Designing a minibinder against a putative endonuclease

The target is a putative endonuclease from Alphaproteobacteria.

Target sequence: MSGVVYMMSDKPRGVIYTGVTSDLESRIFDHRNALQKGYTERYRAKNLVWFETHPNIVLAIQREKSLKRYMREWKIRLIEELNPTWMDLYERINEIANAYRPHENTRKWGDYN

Starting binder: LDELEKFVKKLKKSLPDNYPDAKFVLHDFLSYIKVAKMGVKQAKEEGFDLEKLLKIIAETINDFIEEFIEPYKEEEEKNQ

Here is the predicted structure of the unmutated complex.
Amino acid sequence: MSGVVYMMSDKPRGVIYTGVTSDLESRIFDHRNALQKGYTERYRAKNLVWFETHPNIVLAIQREKSLKRYMREWKIRLIEELNPTWMDLYERINEIANAYRPHENTRKWGDYN
Amino acid sequence: LDELEKFVKKLKKSLPDNYPDAKFVLHDFLSYIKVAKMGVKQAKEEGFDLEKLLKIIAETINDFIEEFIEPYKEEEEKNQ
Repeated sequence: MSGVVYMMSDKPRGVIYTGVTSDLESRIFDHRNALQKGYTERYRAKNLVWFETHPNIVLAIQREKSLKRYMREWKIRLIEELNPTWMDLYERINEIANAYRPHENTRKWGDYN
Repeated sequence: LDELEKFVKKLKKSLPDNYPDAKFVLHDFLSYIKVAKMGVKQAKEEGFDLEKLLKIIAETINDFIEEFIEPYKEEEEKNQ
């Protein structure tokens, strides 16, 4: 039903991996476990640095494909607008999602466009 | 997508443990296939443009296939 588009990275302005999931917390957990077995630089993106919730998984799939075509500079801009320090958001998924959904201040989430 | 998912699961199981990058790509691939199946179901139920969605899914699947092949391409080139 709902979907989440997310970006992973290994360091500020480092490798960027873009994905889509129906369950962000579970997917990132799987990512982190799989990364422990990978050795190449492209698969070392263990930090969740950005995500975007969608009320419809179809919309999330479309958004993820669009983002995969973005130039690296545009992806960095998206990340830094919401997460300028590139901190790992994994432990704070529920806190961040709740803060944006129940907040009356729509300018921080919807108005950055 | 069910047939593709079964194939990818079989392929992932058949890979030796000394190919961790390939197993990681197939794990990602399986995760995407699950989401794509949900998207197709929802598009049918809610009247979204299924043809457009299937095209997007097919393009993303191609990207996964290319990512799966890439380590072997690099190996062949370096062996020359």

None of these binders has been made or assayed, so all structures and outcomes are predictions.

What do the binder mutations D28N, S31N, M38L and D63E do? On the binder's helix 2, D28 touches target Y17 and R27, S31 touches target R27, and M38 rests on target S22. On helix 3, D63 pairs with target K65.

Result: The variant comes out ahead in the prediction and becomes the current lead, the basis of each round until it is beaten. Binder N28 hydrogen-bonds to target R27 and N31 to target D30, L38 meets target M1, and E63 keeps the salt bridge. Neutral amides may suit this patch of mixed charge.

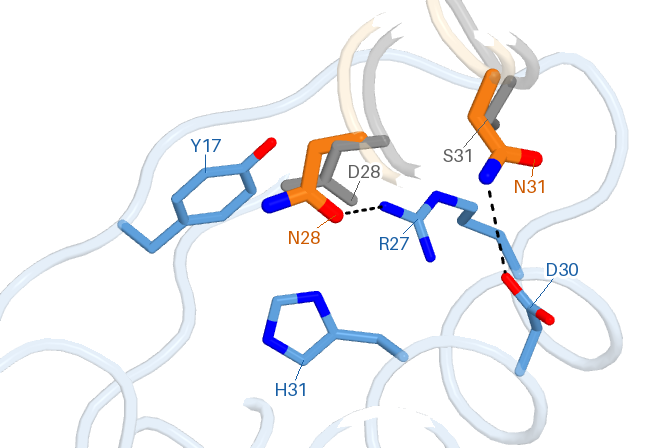
D28N and S31N, with old side chains gray, new ones orange, and target Y17, R27, D30 and H31 blue. Only one of the repeated predictions is pictured each time, with dashes for its possible hydrogen bonds; the text counts only contacts that most of the models share.

How does the binder take A36E, L38F and E74Q? Its A36 grazes target I61, L38 touches target M1, and E74 pairs with target R42.

Result: It falls far behind in the prediction, and the mutations are dropped. No reliable binding arrangement emerges, so a penalty for placing charge beside nonpolar target I61 is only a guess.

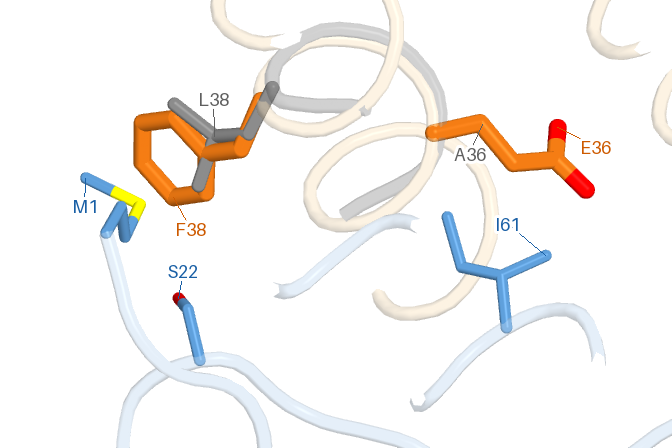
L38F and A36E with target M1, S22 and I61.

What follows from Q42E, F48Y and P71V? Binder Q42 contacts target M1 and N56 through V58, loop residue F48 lies against target N56 and V58, and P71 skims target R42 and Y43.

Result: This design is predicted to bind more tightly and becomes the current lead. Y48 adds a hydrogen bond to target N56, V71 settles against target R42 and Y43, and E42 still bonds to the backbone of target M1. Both the hydroxyl and the closer packing could contribute.

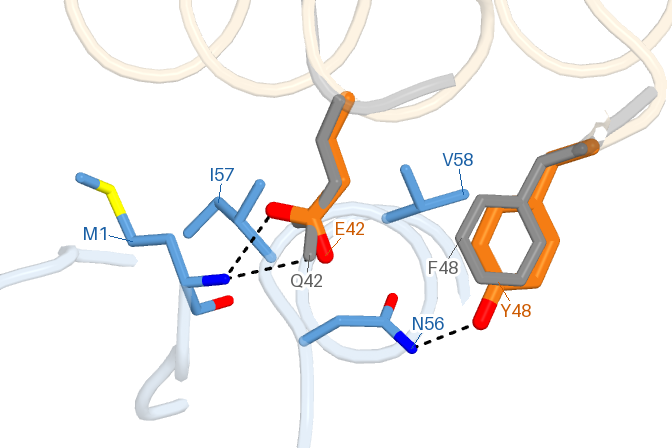
Q42E and F48Y with target M1, N56, I57 and V58.

What about H27I, G39A and A58I? Binder H27 hydrogen-bonds to target D30, G39 lies near target I57, V58 and I61, and A58 has no lasting contact.

Result: The mutations are expected to reduce affinity and are discarded. A39 reaches target V58 and I61, but binder positions 27 and 31 both lose their bonds to target D30. Round outcomes like this have several possible causes, here including crowding where glycine left room.

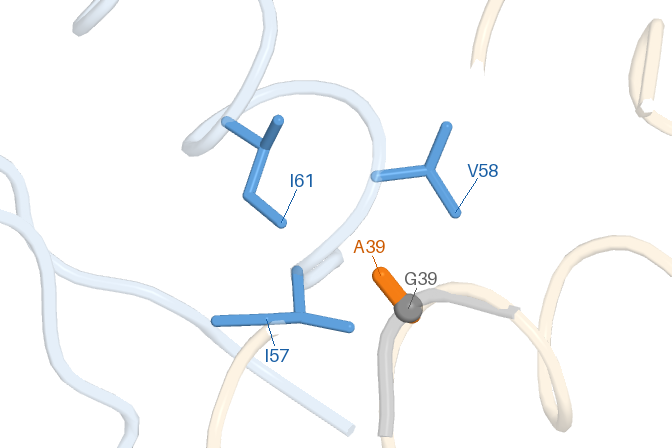
G39A with target I57, V58 and I61.

How do L38Q, F64L and E67F fare? Binder L38 touches target M1, F64 brushes target K68, and E67 hydrogen-bonds to target Y43.

Result: The variant is inferior by the score, so the lead stands. Q38 bonds to target S22, while F67 lies against target R42 and Y43 without the hydrogen bond. An acid may suit that arginine and tyrosine better than a nonpolar ring.

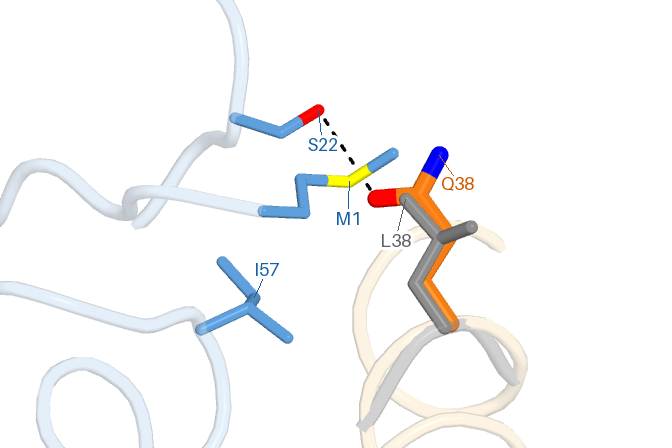
L38Q with target M1, S22 and I57.

What happens with H27Y, V35A and V71T? Binder H27 contacts target D30 and A34, V35 nestles among target V20, T21, I57 and I61, and V71 meets target R42 and Y43.

Result: The prediction is about level, and the lead stays. Y27 bonds to target R27 and the backbone of target D30, A35 retains only target V20, and T71 nearly loses contact. New bonds may offset lost packing.

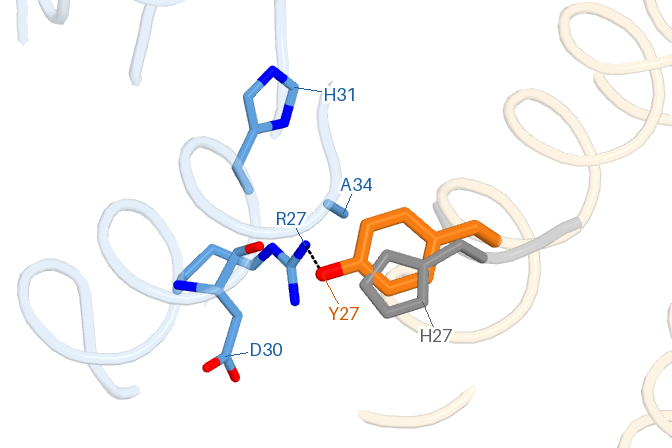
H27Y with target R27, D30, H31 and A34.

Where do D21F, E42R, F64L and E70D take the design? Binder D21 hydrogen-bonds to target T40 and E42 to the backbone of target M1. F64 grazes target K68, and E70 pairs with target R42.

Result: Weaker binding is predicted, and none is kept. F21 spreads over target G38, Y39 and Y43, but both hydrogen bonds and the salt bridge disappear, and L64 loses contact. Removing the acids plausibly costs more than the ring returns.

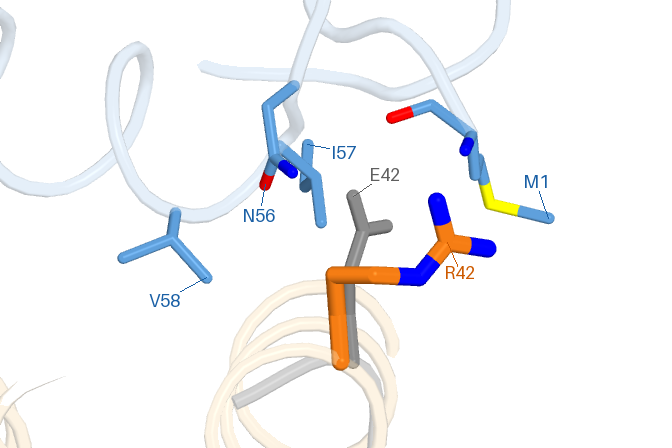
E42R with target M1, N56, I57 and V58.

What of L53I, F64Y and E76I, all on helix 3? Binder L53 sits against target V58 and I61, F64 skims target K68, and E76 has no regular partner.

Result: Expected affinity hardly moves, leaving the lead in place. I53 keeps the same partners, Y64 only brushes target Y17 and K68, and I76 stays clear, consistent with a largely unchanged interface.

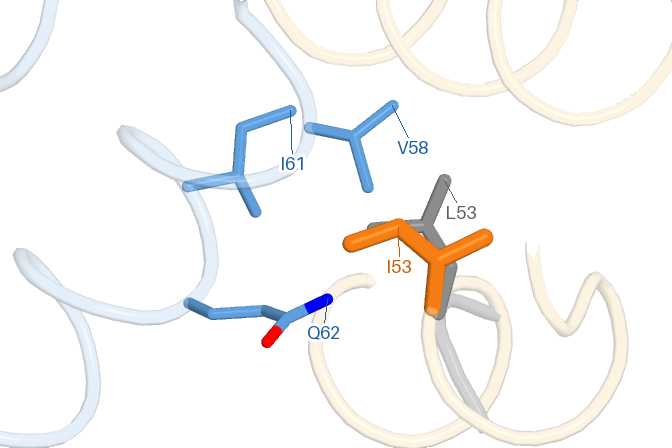
L53I with target V58, I61 and Q62.

How do F24H, V25A, E42K and E70V compare? Binder F24 contacts target H31, A34, L35 and Y43, and V25 also meets target Y43. E42 bonds to target M1, and E70 pairs with target R42.

Result: The variant roughly ties by the score and is not adopted. H24 bonds to target Y39, K42 lies along target N56 through V58, and A25 and V70 make only glancing contact. The new bond may compensate for some losses.

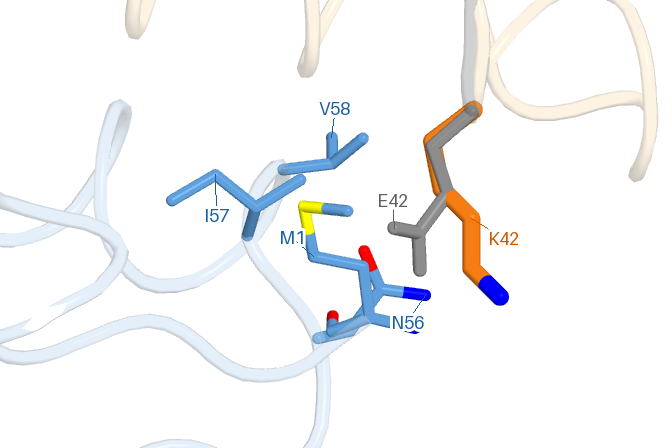
E42K with target M1, N56, I57 and V58.

What does a round of V35A, L38E and E74D bring? Binder V35 touches target V20, T21, I57 and I61, L38 meets target M1, and E74 pairs with target R42.

Result: Predicted binding is similar, and the lead is retained. A35 keeps only target V20 and D74 loses the salt bridge, while E38 bonds to target S22. Gains elsewhere, including binder Y32 against target E64, may restore the balance.

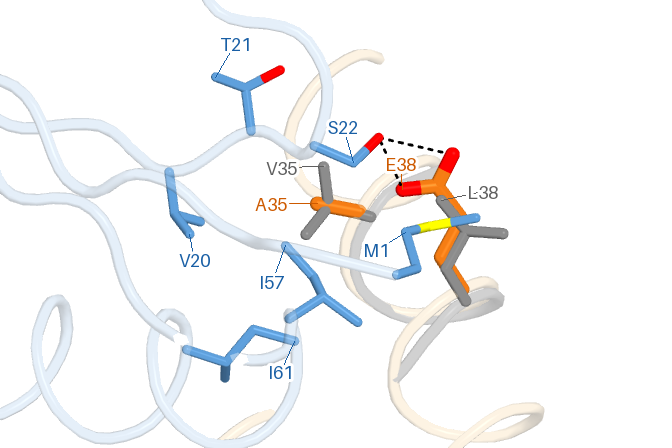
V35A and L38E with target M1, V20, T21, S22, I57 and I61.

What comes of the smaller side chains in D21A, Y32N and L38V? Binder D21 contacts target T40 and Y43, Y32 rests on target V20, and L38 on target M1.

Result: No real change in affinity is expected, so the lead holds. A21 keeps its neighbours without the hydrogen bond to target T40, while N32 and V38 scarcely reach the target. These positions appear tolerant.

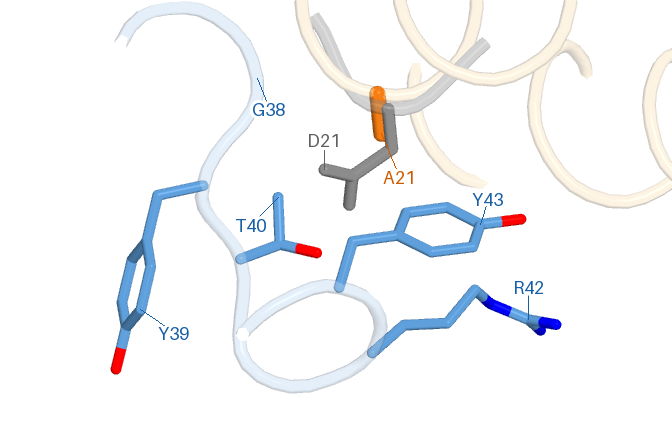
D21A with target G38, Y39, T40, R42 and Y43.

How does the design respond to L1M, L53I and E66D? Binder L53 lies against target V58 and I61, while L1 and E66 have no persistent contact.

Result: It comes out far ahead in the prediction, and all three mutations enter the current lead. I53 keeps the same partners, and binder M1 and D66 stay off the interface. The contacts do not explain the gain, and L53I also appeared in a level round, so it cannot take sole credit.

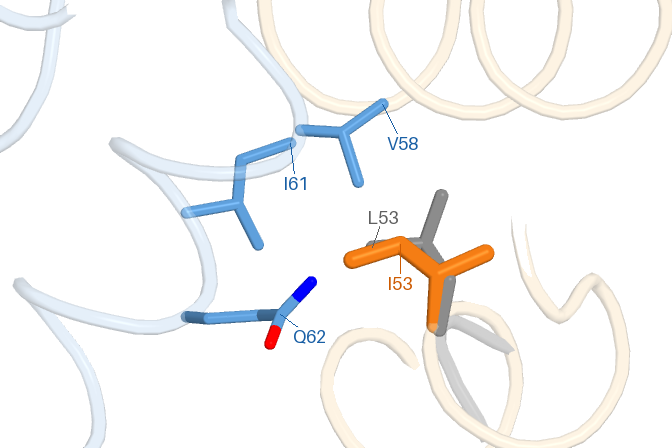
L53I with target V58, I61 and Q62.

What is the effect of N28H, V35A, G39A and K73E? Binder N28 contacts target Y17 and R27, and V35 meets target V20, T21, I57 and I61. G39 skims target I57, V58 and I61, and K73 has no steady partner.

Result: Reduced affinity is expected, and the set is dropped. H28 bonds to both partners, A35 retains only target I57, and A39 presses on target I57 and V58. V35A has appeared in level rounds, whereas G39A again accompanies a loss, suggesting that its methyl group fits poorly.

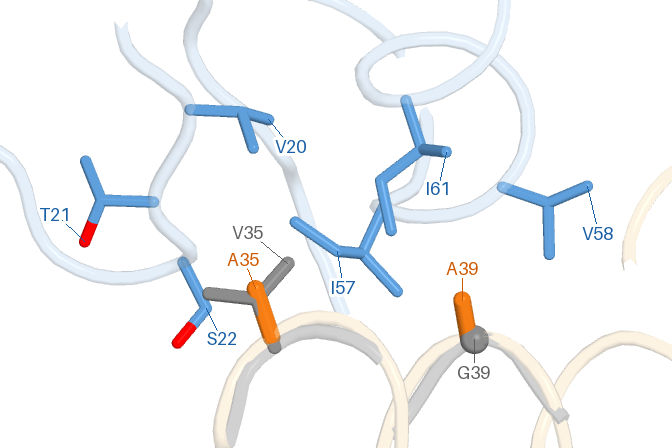
V35A and G39A with target V20, T21, S22, I57, V58 and I61.

And G39L, I56F and E70W? Binder G39 lies near target I57, V58 and I61, I56 rests on target Q62 and K65, and E70 pairs with target R42.

Result: The variant is far inferior by the score and is set aside. It cannot be placed on the target with confidence. All three side chains grow, so crowding is plausible but unconfirmed.

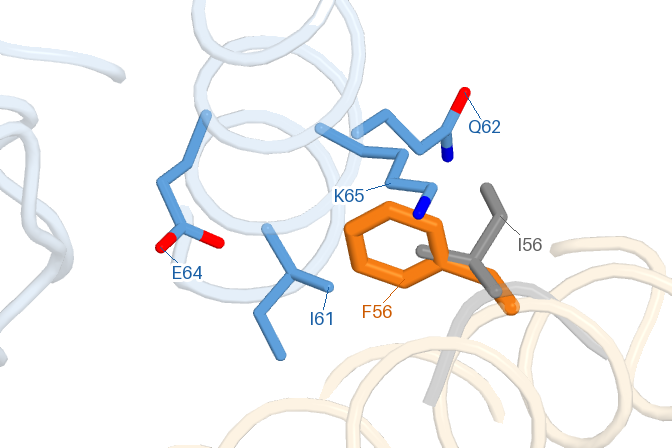
I56F, overlaid on the earlier design's pose, with target I61, Q62, E64 and K65.

What do F24K, Y48M and E67R change? Binder F24 touches target H31, A34, L35 and Y43, Y48 bonds to target N56, and E67 to target Y43.

Result: The prediction is about even, and the lead is unchanged. K24 lies against target Y39 and Y43, M48 keeps only target V58, and R67 brings like charge near target R42. The contacts do not explain why this costs so little.

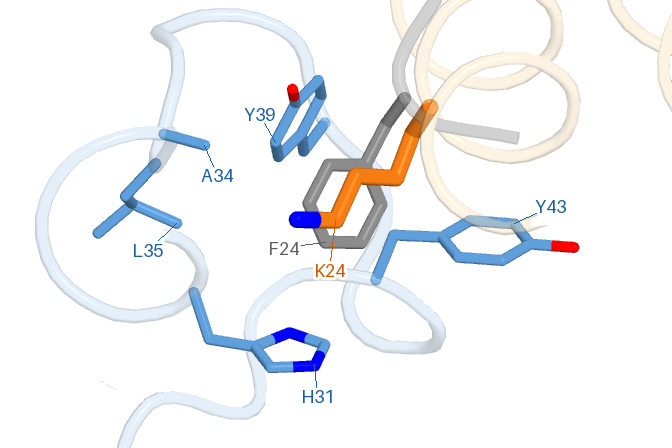
F24K with target H31, A34, L35, Y39 and Y43.

How do F24H, V35Y and K52Y play out? Binder F24 meets target H31, A34, L35 and Y43, V35 sits among target V20, T21, I57 and I61, and K52 grazes target Q62.

Result: Much weaker binding is predicted, and the lead remains. H24 bonds to target Y39 and Y52 rests on target Q62. Y35 bonds to target T21 but leaves target I57 and I61. Since F24H appeared in a level round, an oversized residue at 35 is a reasonable suspect.

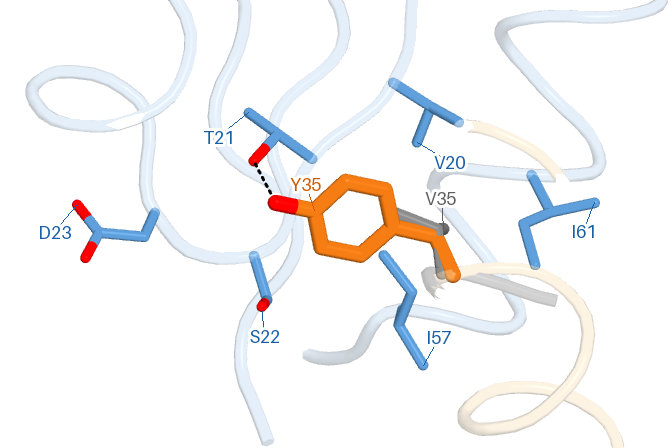
V35Y with target V20, T21, S22, D23, I57 and I61.

What happens under E42H, E59W and V71F? Binder E42 lies along target N56 through V58, E59 pairs with target K65, and V71 touches target R42 and Y43.

Result: This variant lands far behind in the prediction and is discarded. W59 trades the salt bridge for contact with target V20, I61, E64 and K65, H42 loses target I57, and F71 only brushes target R42. The binder shifts, perhaps displaced by the larger rings.

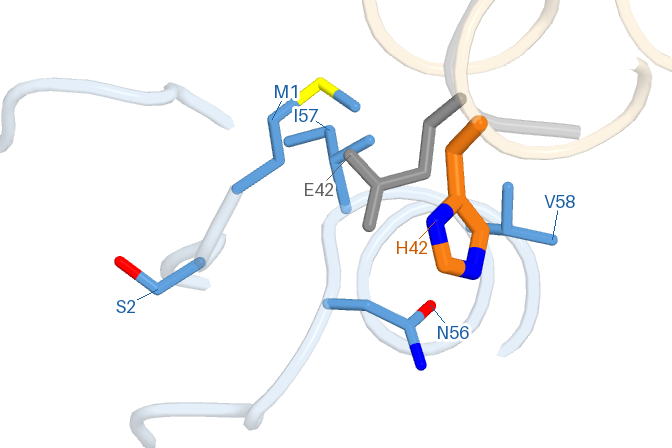
E42H with target M1, S2, N56, I57 and V58.

What if I53W joins L38M, Y48F and V71P, which restore starting residues? Binder I53 touches target V58 and I61, L38 skims target S22 and I57, Y48 bonds to target N56, and V71 meets target R42 and Y43.

Result: A large drop in affinity is expected, so none is carried forward. W53 keeps its partners and M38 reaches target M1, but F48 loses target N56 and P71 loses contact. Those losses may matter, as may tryptophan's bulk.

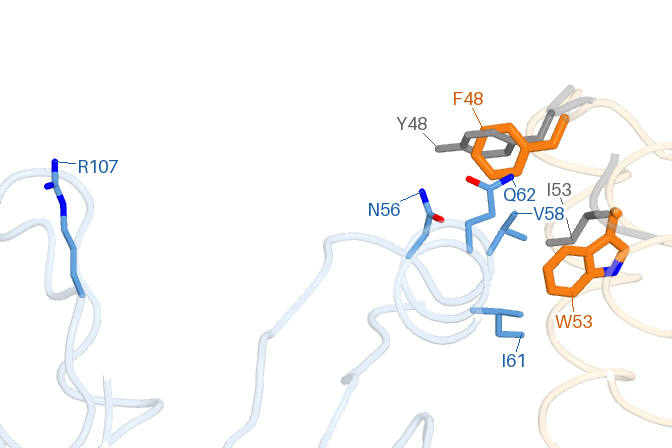
I53W and Y48F with target N56, V58, I61, Q62 and R107.

Where do H27I, N31A and L38M leave the binder? Its H27 and N31 hydrogen-bond to target D30, and L38 grazes target S22 and I57.

Result: It is about equal by the score, and the lead stands. Both bonds vanish, A31 still touches target R27, and M38 meets target M1 and S22. Either the bonds are dispensable or methionine's packing may make up for them.

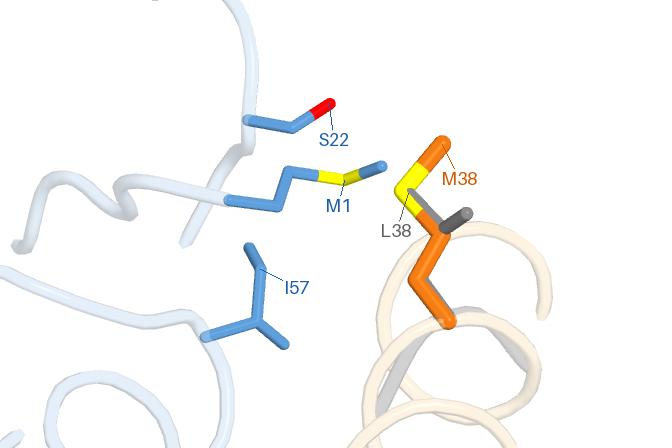
L38M with target M1, S22 and I57.

The best design overall carries L1M, D28N, S31N, M38L, Q42E, F48Y, L53I, D63E, E66D and P71V. It is far ahead of the start in the prediction, with a confidently modelled interface.

Final binder: MDELEKFVKKLKKSLPDNYPDAKFVLHNFLNYIKVAKLGVKEAKEEGYDLEKILKIIAETINEFIDEFIEVYKEEEEKNQ

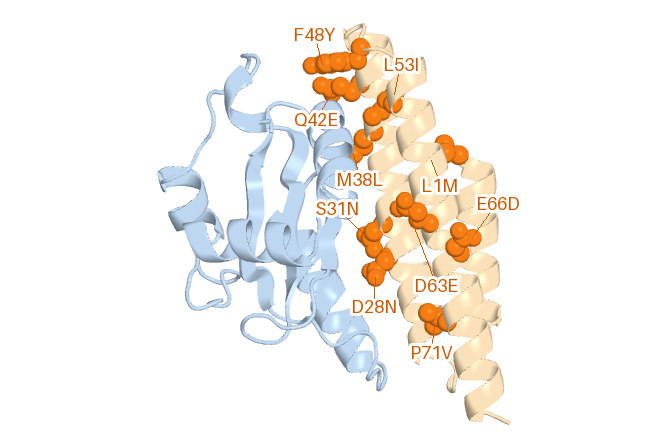
The final complex, with the target pale blue, the binder pale orange, and side chains that differ from the start as orange spheres.

What does this target want from a binder? The predictions favor modestly sized nonpolar residues facing target V20, I57, V58 and I61: valine at binder position 35 and isoleucine at 53, with glycine at 39. Nearby, binder Y48 offers both a ring and a hydroxyl to target N56, and I56 rests on target Q62 and K65.

Around that patch, the favored design places amides at 28 and 31 by target R27 and D30, and acids at 59 and 63 by target K65. Acids at 67, 70 and 74 join binder F24 and V71 around target R42 and Y43. Positions 24, 27, 32 and 38 seem fairly accommodating.

The predictions argue against enlarging G39, adding charge at 36, or placing large aromatic residues at 35, 53, 56 or 59. Because the mutations always came in groups, each of these preferences remains an inference.